# Side-chain swaps in a minibinder against an actinomycete ubiquitin-like protein

The binder covered an exposed strand edge and the neighbouring helix of its target, a ubiquitin-like domain-containing protein from Actinomycetes. Nonpolar side chains lay between strand and helix, with charged ones around the rim. Nothing was measured experimentally: all structures and binding effects were computed.

Target sequence: MIEITLVYTQRQIDLLVPGAIRFHRLRQLIREAFAAKGMVLPDDFSFVLEDKALAVSGYDFISSFGIGNGDRLQIVT

Starting binder, 70 residues: NILILLRTIRSSERTVKRYARRAYRRLARFYGEKGVIGLILRDNPSEGIYTVFIEIDLEERERERERERQ

Co-folded model of the target and the binder:
């Protein structure tokens, strides 16, 4: 289990994920959780690793990018 | 097939995080760790109101079990 901070606009959301989850699945699950609380994410949102300016996406596992506990992912539209 | 477990909790952030970690680990053990995510939303942190989501992707678990059977 990896604990990551999602940053969207000025909100911070704590995320608990397995390292063996792929980014395309993570995007889908986050979109569904946001929708359940009435928070709309644009269809074209992406993730950027905040301190490395690294855009991340696709079928790769999140752990393959060296993302670990305490990392911050910015949701960018 | 995705199961969503949602609970809104009035408590301290520390207590909410401990609850979320415990719930995540329990569900990951029961359903398999892949495809389980947890989110902690800060609905109204000044009043101590948070929402914990645990989402379980049953399709990812089923694909994992098929790979293990080969």
């Amino acid at each position: 289990m990896i604990e990551i901070t999602l940053v969207y606009t000025q909100r911070q959301i704590d995320l608990l994920v397995p390292g063996a989850i792929r980014f395309h699945r993570l995007r889908q699950l986050i979109r569904e959780a946001f929708a359940a609380k009435g928070m709309v994410l644009p269809d074209d949102f992406s993730f950027v690793l905040e301190d490395k300016a690294l855009a991340v996406s696709g079928y790769d596992f999140i752990s393959s990018f060296g993302i670990g506990n305490g990392d911050r992912l910015q949701i960018v539209t | 097939n995705i199961l969503i477990l949602l609970r809104t909790i009035r408590s301290s952030e520390r207590t909410v995080k401990r609850y979320a970690r415990r719930a995540y680990r329990r569900l990951a053990r029961f359903y398999g760790e892949k495809g389980v995510i947890g989110l902690i939303l800060r609905d109204n942190p000044s009043e101590g109101i948070y929402t914990v989501f645990i989402e379980i992707d049953l399709e990812e678990r089923e694909r994992e079990r098929e790979r293990e059977r080969q």

The binder's second strand paired with the target's edge, its Gly38 and Ile40 forming backbone hydrogen bonds with target Leu16 and Asp14. Each candidate was made from the best design so far, and its swaps were carried forward only where stated.

## 1. L39D and L41M

Binder Leu39 rested against target Ile13, Leu15 and Ala33, and binder Leu41 against target Ile13 and Lys37. Introducing L39D and L41M was predicted to lower binding sharply. No reliable bound arrangement emerged. Burying a carboxylate among nonpolar groups was a plausible cause, although the swaps were not separated.

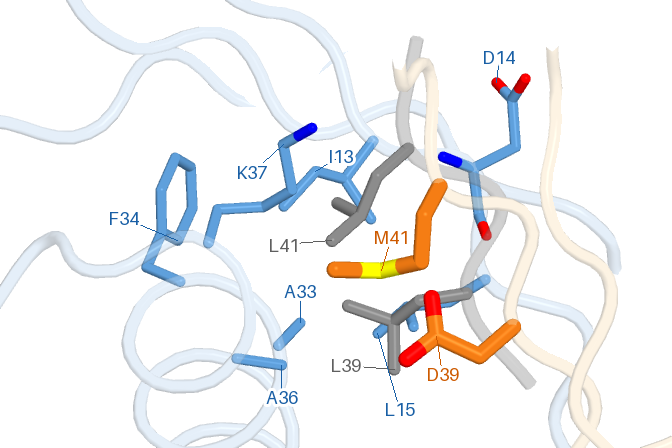
L39D and L41M near target Ile13, Leu15, Ala33 and Lys37, with old side chains gray, new ones orange and target residues blue. Each close-up shows one of several predicted models, with close polar atoms joined by dashes; the description keeps to bonds found in a majority of the models.

## 2. Y24F and L41A

Tyr24, on the binder's first helix, covered target Met1, Leu16 and Val17, while binder Leu41 met target Ile13 and Lys37. Predicted binding after Y24F and L41A was reduced. Phe24 lost Val17 and Ala41 lost Ile13, suggesting that thinner nonpolar packing at either site or both was responsible.

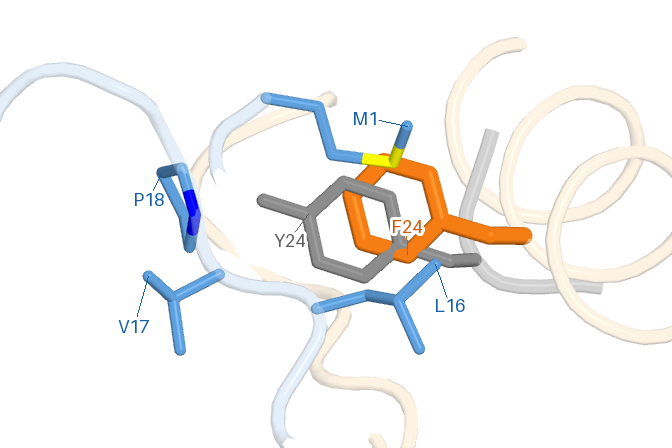
Y24F beside target Met1, Leu16, Val17 and Pro18.

## 3. V36F

Val36, early in the binder's second strand, only grazed target Leu16 and Pro18. Modelled engagement of the target by the V36F variant waned. The ring remained peripheral, and binder Asn1 gained a hydrogen bond to target Glu32. These contacts did not explain the decline.

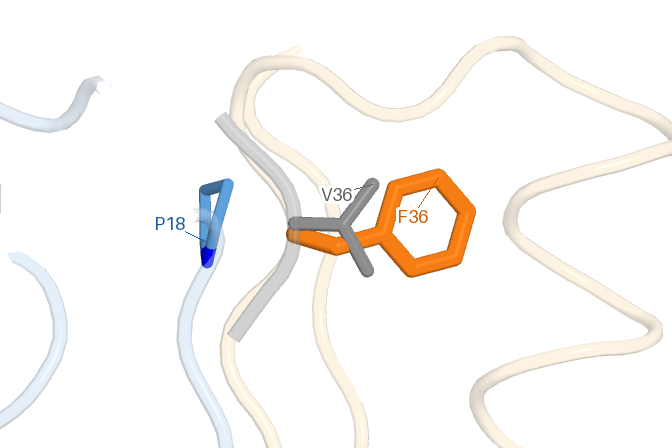
V36F beside target Pro18.

## 4. V36I

This candidate gave binder Val36, at the fringe of target Leu16 and Pro18, one extra carbon. Introducing V36I was predicted to leave binding about the same. Ile36 brushed those residues and target Val17, probably too lightly to matter.

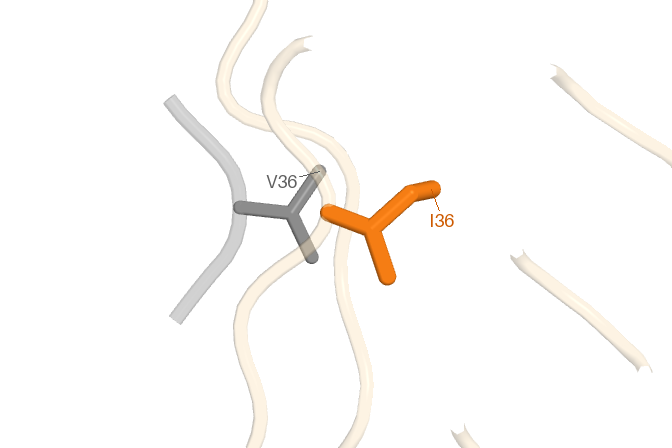
V36I, with no target residue near enough to be drawn.

## 5. Y24M and R25V

Binder Tyr24 lay over target Met1, Leu16 and Val17, and binder Arg25 just reached that methionine. Computed binding after Y24M and R25V fell. Met24 kept Met1 and Leu16 but lost Val17, and Val25 made no lasting contact. A flexible chain may have covered this patch less well than a ring, though either swap could have contributed.

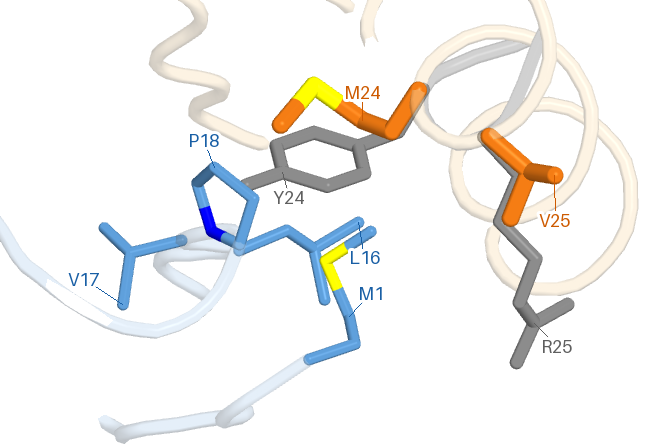
Y24M and R25V with target Met1, Leu16, Val17 and Pro18.

## 6. K17R and R42I

Binder Lys17, on the first helix, and Arg42, on the second strand, both formed salt bridges with target Asp14. Arg42 also hydrogen-bonded to the backbone of target Gln12. Predicted engagement by the K17R and R42I variant dropped steeply, and the binder could not be placed with confidence. Isoleucine can make neither of Arg42's polar interactions, a likely cost, but K17R was not assessed alone.

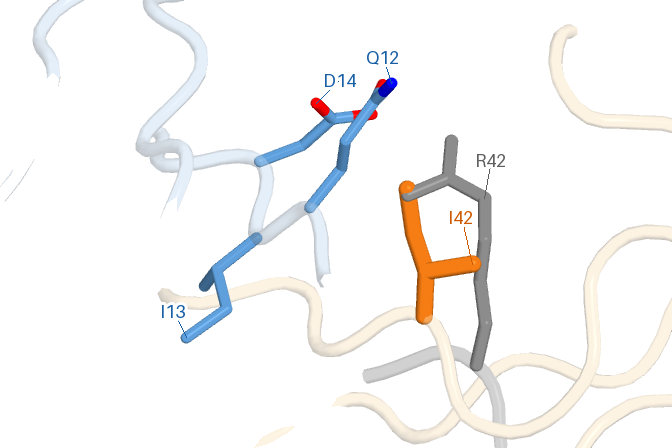
R42I beside target Gln12, Ile13 and Asp14.

## 7. E33K

Glu33, in a binder loop, made only glancing contact with target Pro18. Introducing E33K was predicted to lower binding. Lys33 sat similarly, while binder Arg42 lost its hydrogen bond to the backbone of target Gln12. The local contacts offered no clear reason for the result.

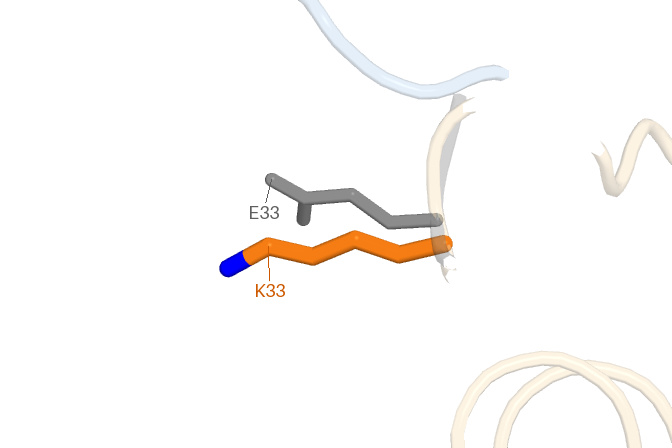
E33K, with no target residue within drawing range.

## 8. I37T and D43L

Along the pairing strand, binder Ile37 leaned on target Leu29, and binder Asp43 formed a salt bridge with target Lys37. Expected binding after I37T and D43L was greatly reduced, with no dependable model of the complex. Making a nonpolar contact polar and removing a charge pair could each have done harm.

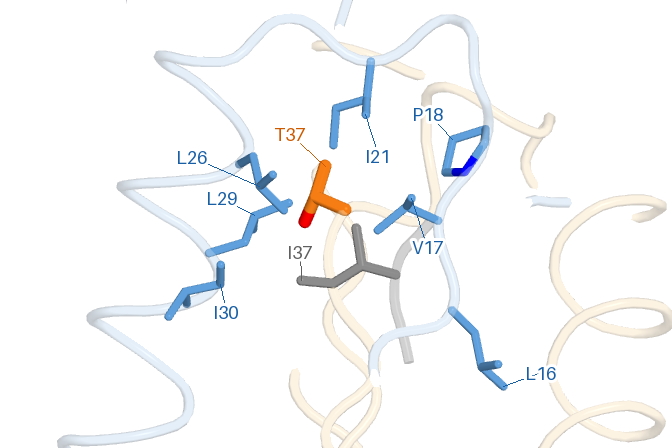
I37T, overlaid on the earlier design's pose, among target Val17, Leu26, Leu29 and Ile30.

## 9. V36E and E55F

Binder Val36 skimmed target Leu16 and Pro18. Glu55, on the binder's third strand, touched target Leu29 and sat near the like charge of target Glu32. Modelled engagement by the V36E and E55F variant weakened severely.

Glu36 nevertheless formed a salt bridge with target Arg25, and Phe55 met target Leu29, Glu32 and Ala33. Binder Tyr24 lost target Leu16, so the new contacts may have come with a less favorable seating of the binder.

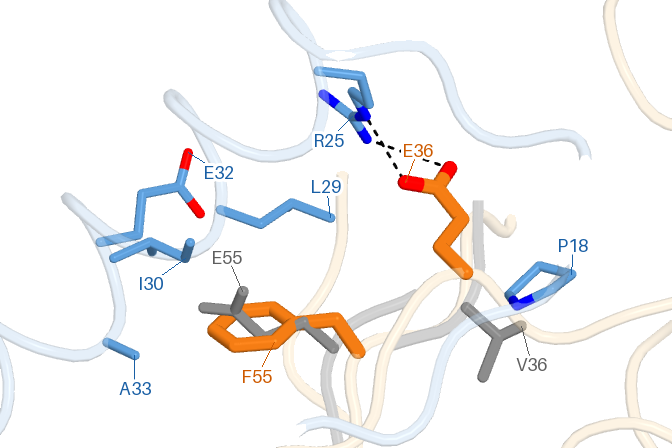
V36E and E55F with target Arg25, Leu29, Glu32 and Ala33.

## 10. Y24F and L39M

Binder Tyr24 contacted target Met1, Leu16 and Val17, and binder Leu39 contacted target Ile13, Leu15 and Ala33. Introducing Y24F and L39M left predicted binding essentially intact. Phe24 kept its partners and added target Pro18, while binder Met39 exchanged target Ile13 for Ile30. Retaining a ring at one site and a similarly sized nonpolar chain at the other apparently sufficed.

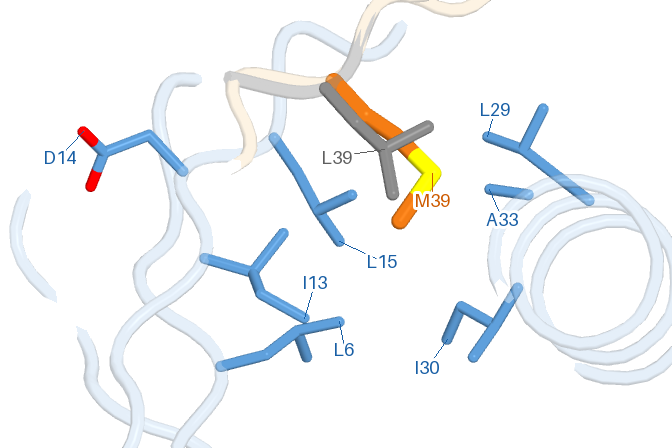
L39M among target Ile13, Leu15, Ile30 and Ala33.

## 11. L41F

Binder Leu41 sat against target Ile13 and Lys37. Predicted binding after L41F improved, and this became the best design so far. Phe41 kept both contacts and reached target Ala33, Phe34 and Met39, while binder Leu39 also gained Phe34. The larger ring probably filled space between the target's strand and helix that leucine had left open.

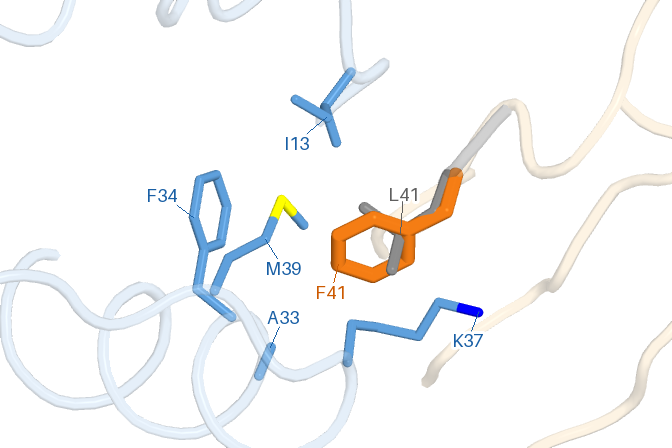
L41F with target Ile13, Ala33, Phe34, Lys37 and Met39.

## 12. E59W

Glu59, on the binder's second helix, had no consistent contact with the target. Computed engagement by the E59W variant persisted largely unchanged. Tryptophan found no stable partner either, presumably because the position lay outside the interface.

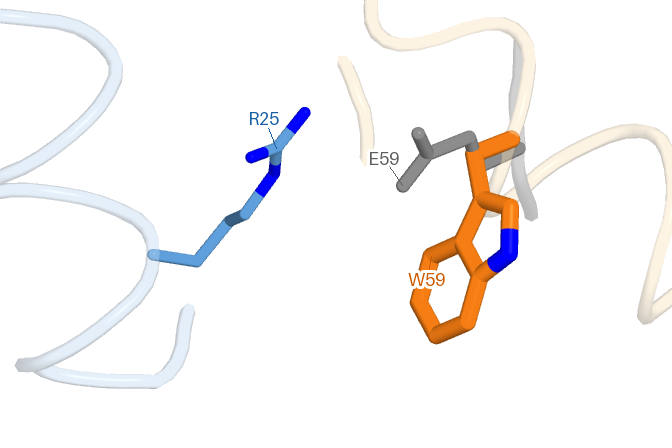
E59W with target Arg25.

## 13. F41D

Binder Phe41 nestled among target Ile13, Ala33, Phe34, Lys37 and Met39. Introducing F41D was predicted to lower binding drastically. Asp41 formed salt bridges with target Arg11 and Lys37 but gave up Ala33, Phe34 and Met39, and binder Asp43 and Thr51 lost their polar links to Lys37. The new charge pairs seemingly could not repay the lost packing and the cost of stripping water from a carboxylate.

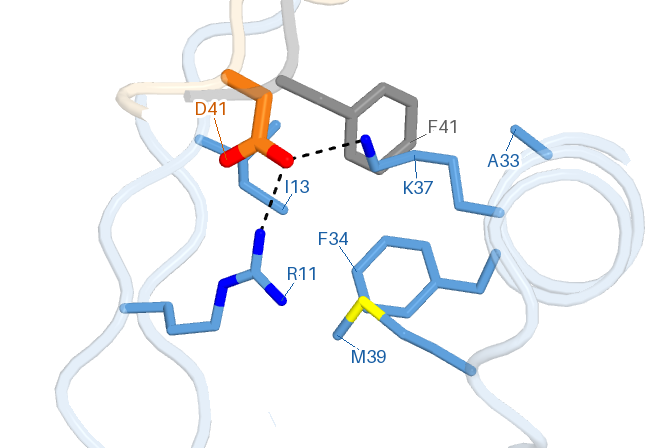
F41D with target Arg11, Ile13, Phe34, Lys37 and Met39.

## 14. K34N and E55A

Binder loop residue Lys34 lay against target Ala20, and binder Glu55 touched target Leu29 close to target Glu32. Modelled binding after K34N and E55A improved, and both swaps were carried forward.

Asn34 only skirted the target, while Ala55 kept Leu29 without the like-charge encounter. Binder Ile4 gained target Glu32 and Ala33, and binder Ile37 gained target Ile30, although Phe41 lost Ala33 and binder Thr51 lost its hydrogen bond to target Lys37. Relief of repulsion may have let the sheet settle against the helix, but neither swap was isolated.

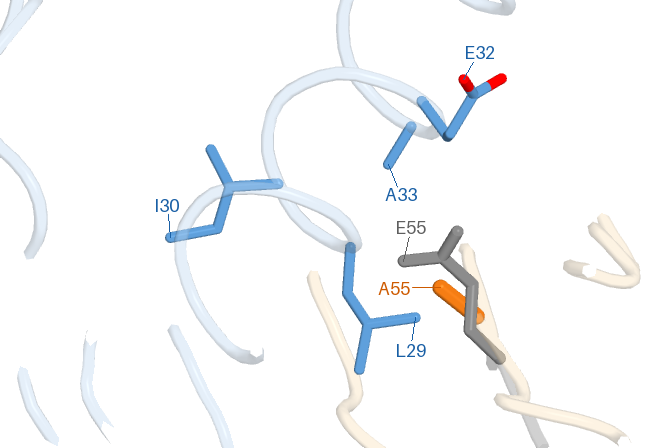
E55A facing target Leu29, Ile30, Glu32 and Ala33.

## 15. R25M and F53L

Binder Arg25 scarcely reached target Met1, and Phe53, on the binder's third strand, spanned target Ala33, Ala36 and Lys37. Predicted engagement by the R25M and F53L variant held about level. Met25 had no steady partner and Leu53 kept only Ala33. Binder Thr51 now rested on Lys37, perhaps offsetting the loss.

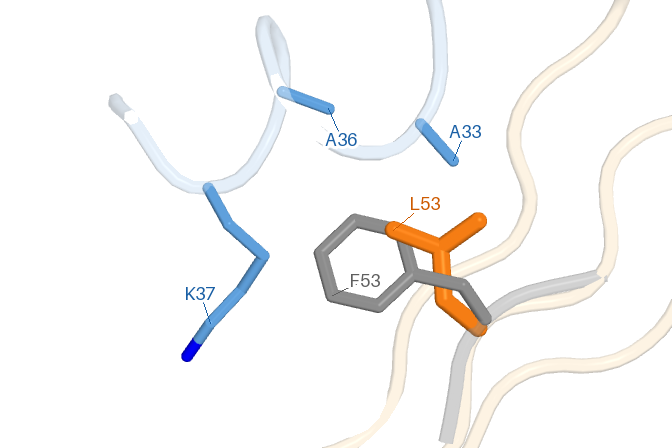
F53L beside target Ala33, Ala36 and Lys37.

## 16. I37L and R42Q

Binder Ile37 sat among target Val17, Leu26, Leu29 and Ile30, while binder Arg42 held target Asp14 and the Gln12 backbone. Computed binding after I37L and R42Q was reduced. Leu37 kept the same neighbours, but Gln42 made neither polar interaction, and binder Ala55 lost Leu29. Losing arginine was a plausible cause, though leucine's different shape may also have mattered.

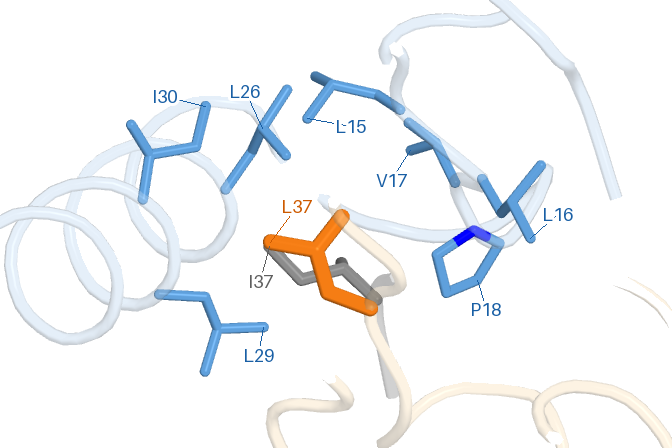
I37L among target Val17, Leu26, Leu29 and Ile30.

## The resulting design

The best design overall carried K34N, L41F and E55A. It was predicted to bind far better than the start, with a confidently modelled interface.

Final sequence: NILILLRTIRSSERTVKRYARRAYRRLARFYGENGVIGLIFRDNPSEGIYTVFIAIDLEERERERERERQ

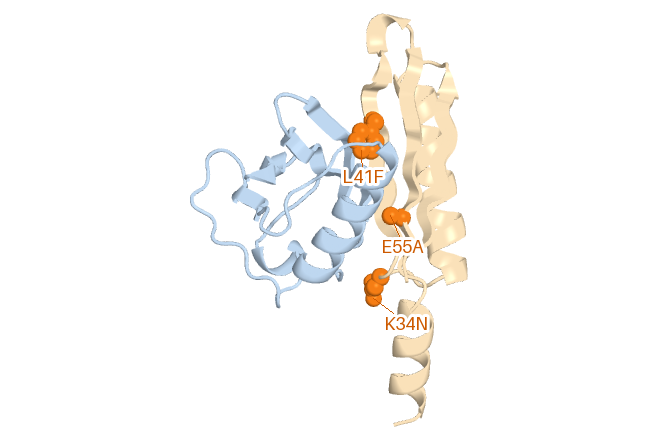
The final complex, with the target pale blue, the binder pale orange and the side chains changed by K34N, L41F and E55A as orange spheres.

## What this target wants

The predictions favored a binder strand paired with target Asp14 and Leu16, presenting nonpolar side chains at binder positions 37, 39 and 41 to the groove between strand and helix. Phenylalanine at 41 was the only gain traced to a single swap. Isoleucine suited 37, leucine or methionine suited 39, and an aromatic ring at 24 covered target Met1 and Leu16.

At the rim, the favored designs kept binder Lys17 and Arg42 against target Asp14, binder Arg21 against target Glu3, binder Asp43 against target Lys37, and binder Asp57 against target Arg25, though none of these pairs was tested alone. A small neutral residue at binder position 55, near target Glu32, was favored together with asparagine at 34.

The predictions argued against acidic residues in the groove, even when they formed salt bridges, and against combinations that removed binder Arg42. Extra bulk at peripheral binder positions 36 and 59 brought no predicted benefit, and phenylalanine at 36 and lysine at 33 were each unfavorable.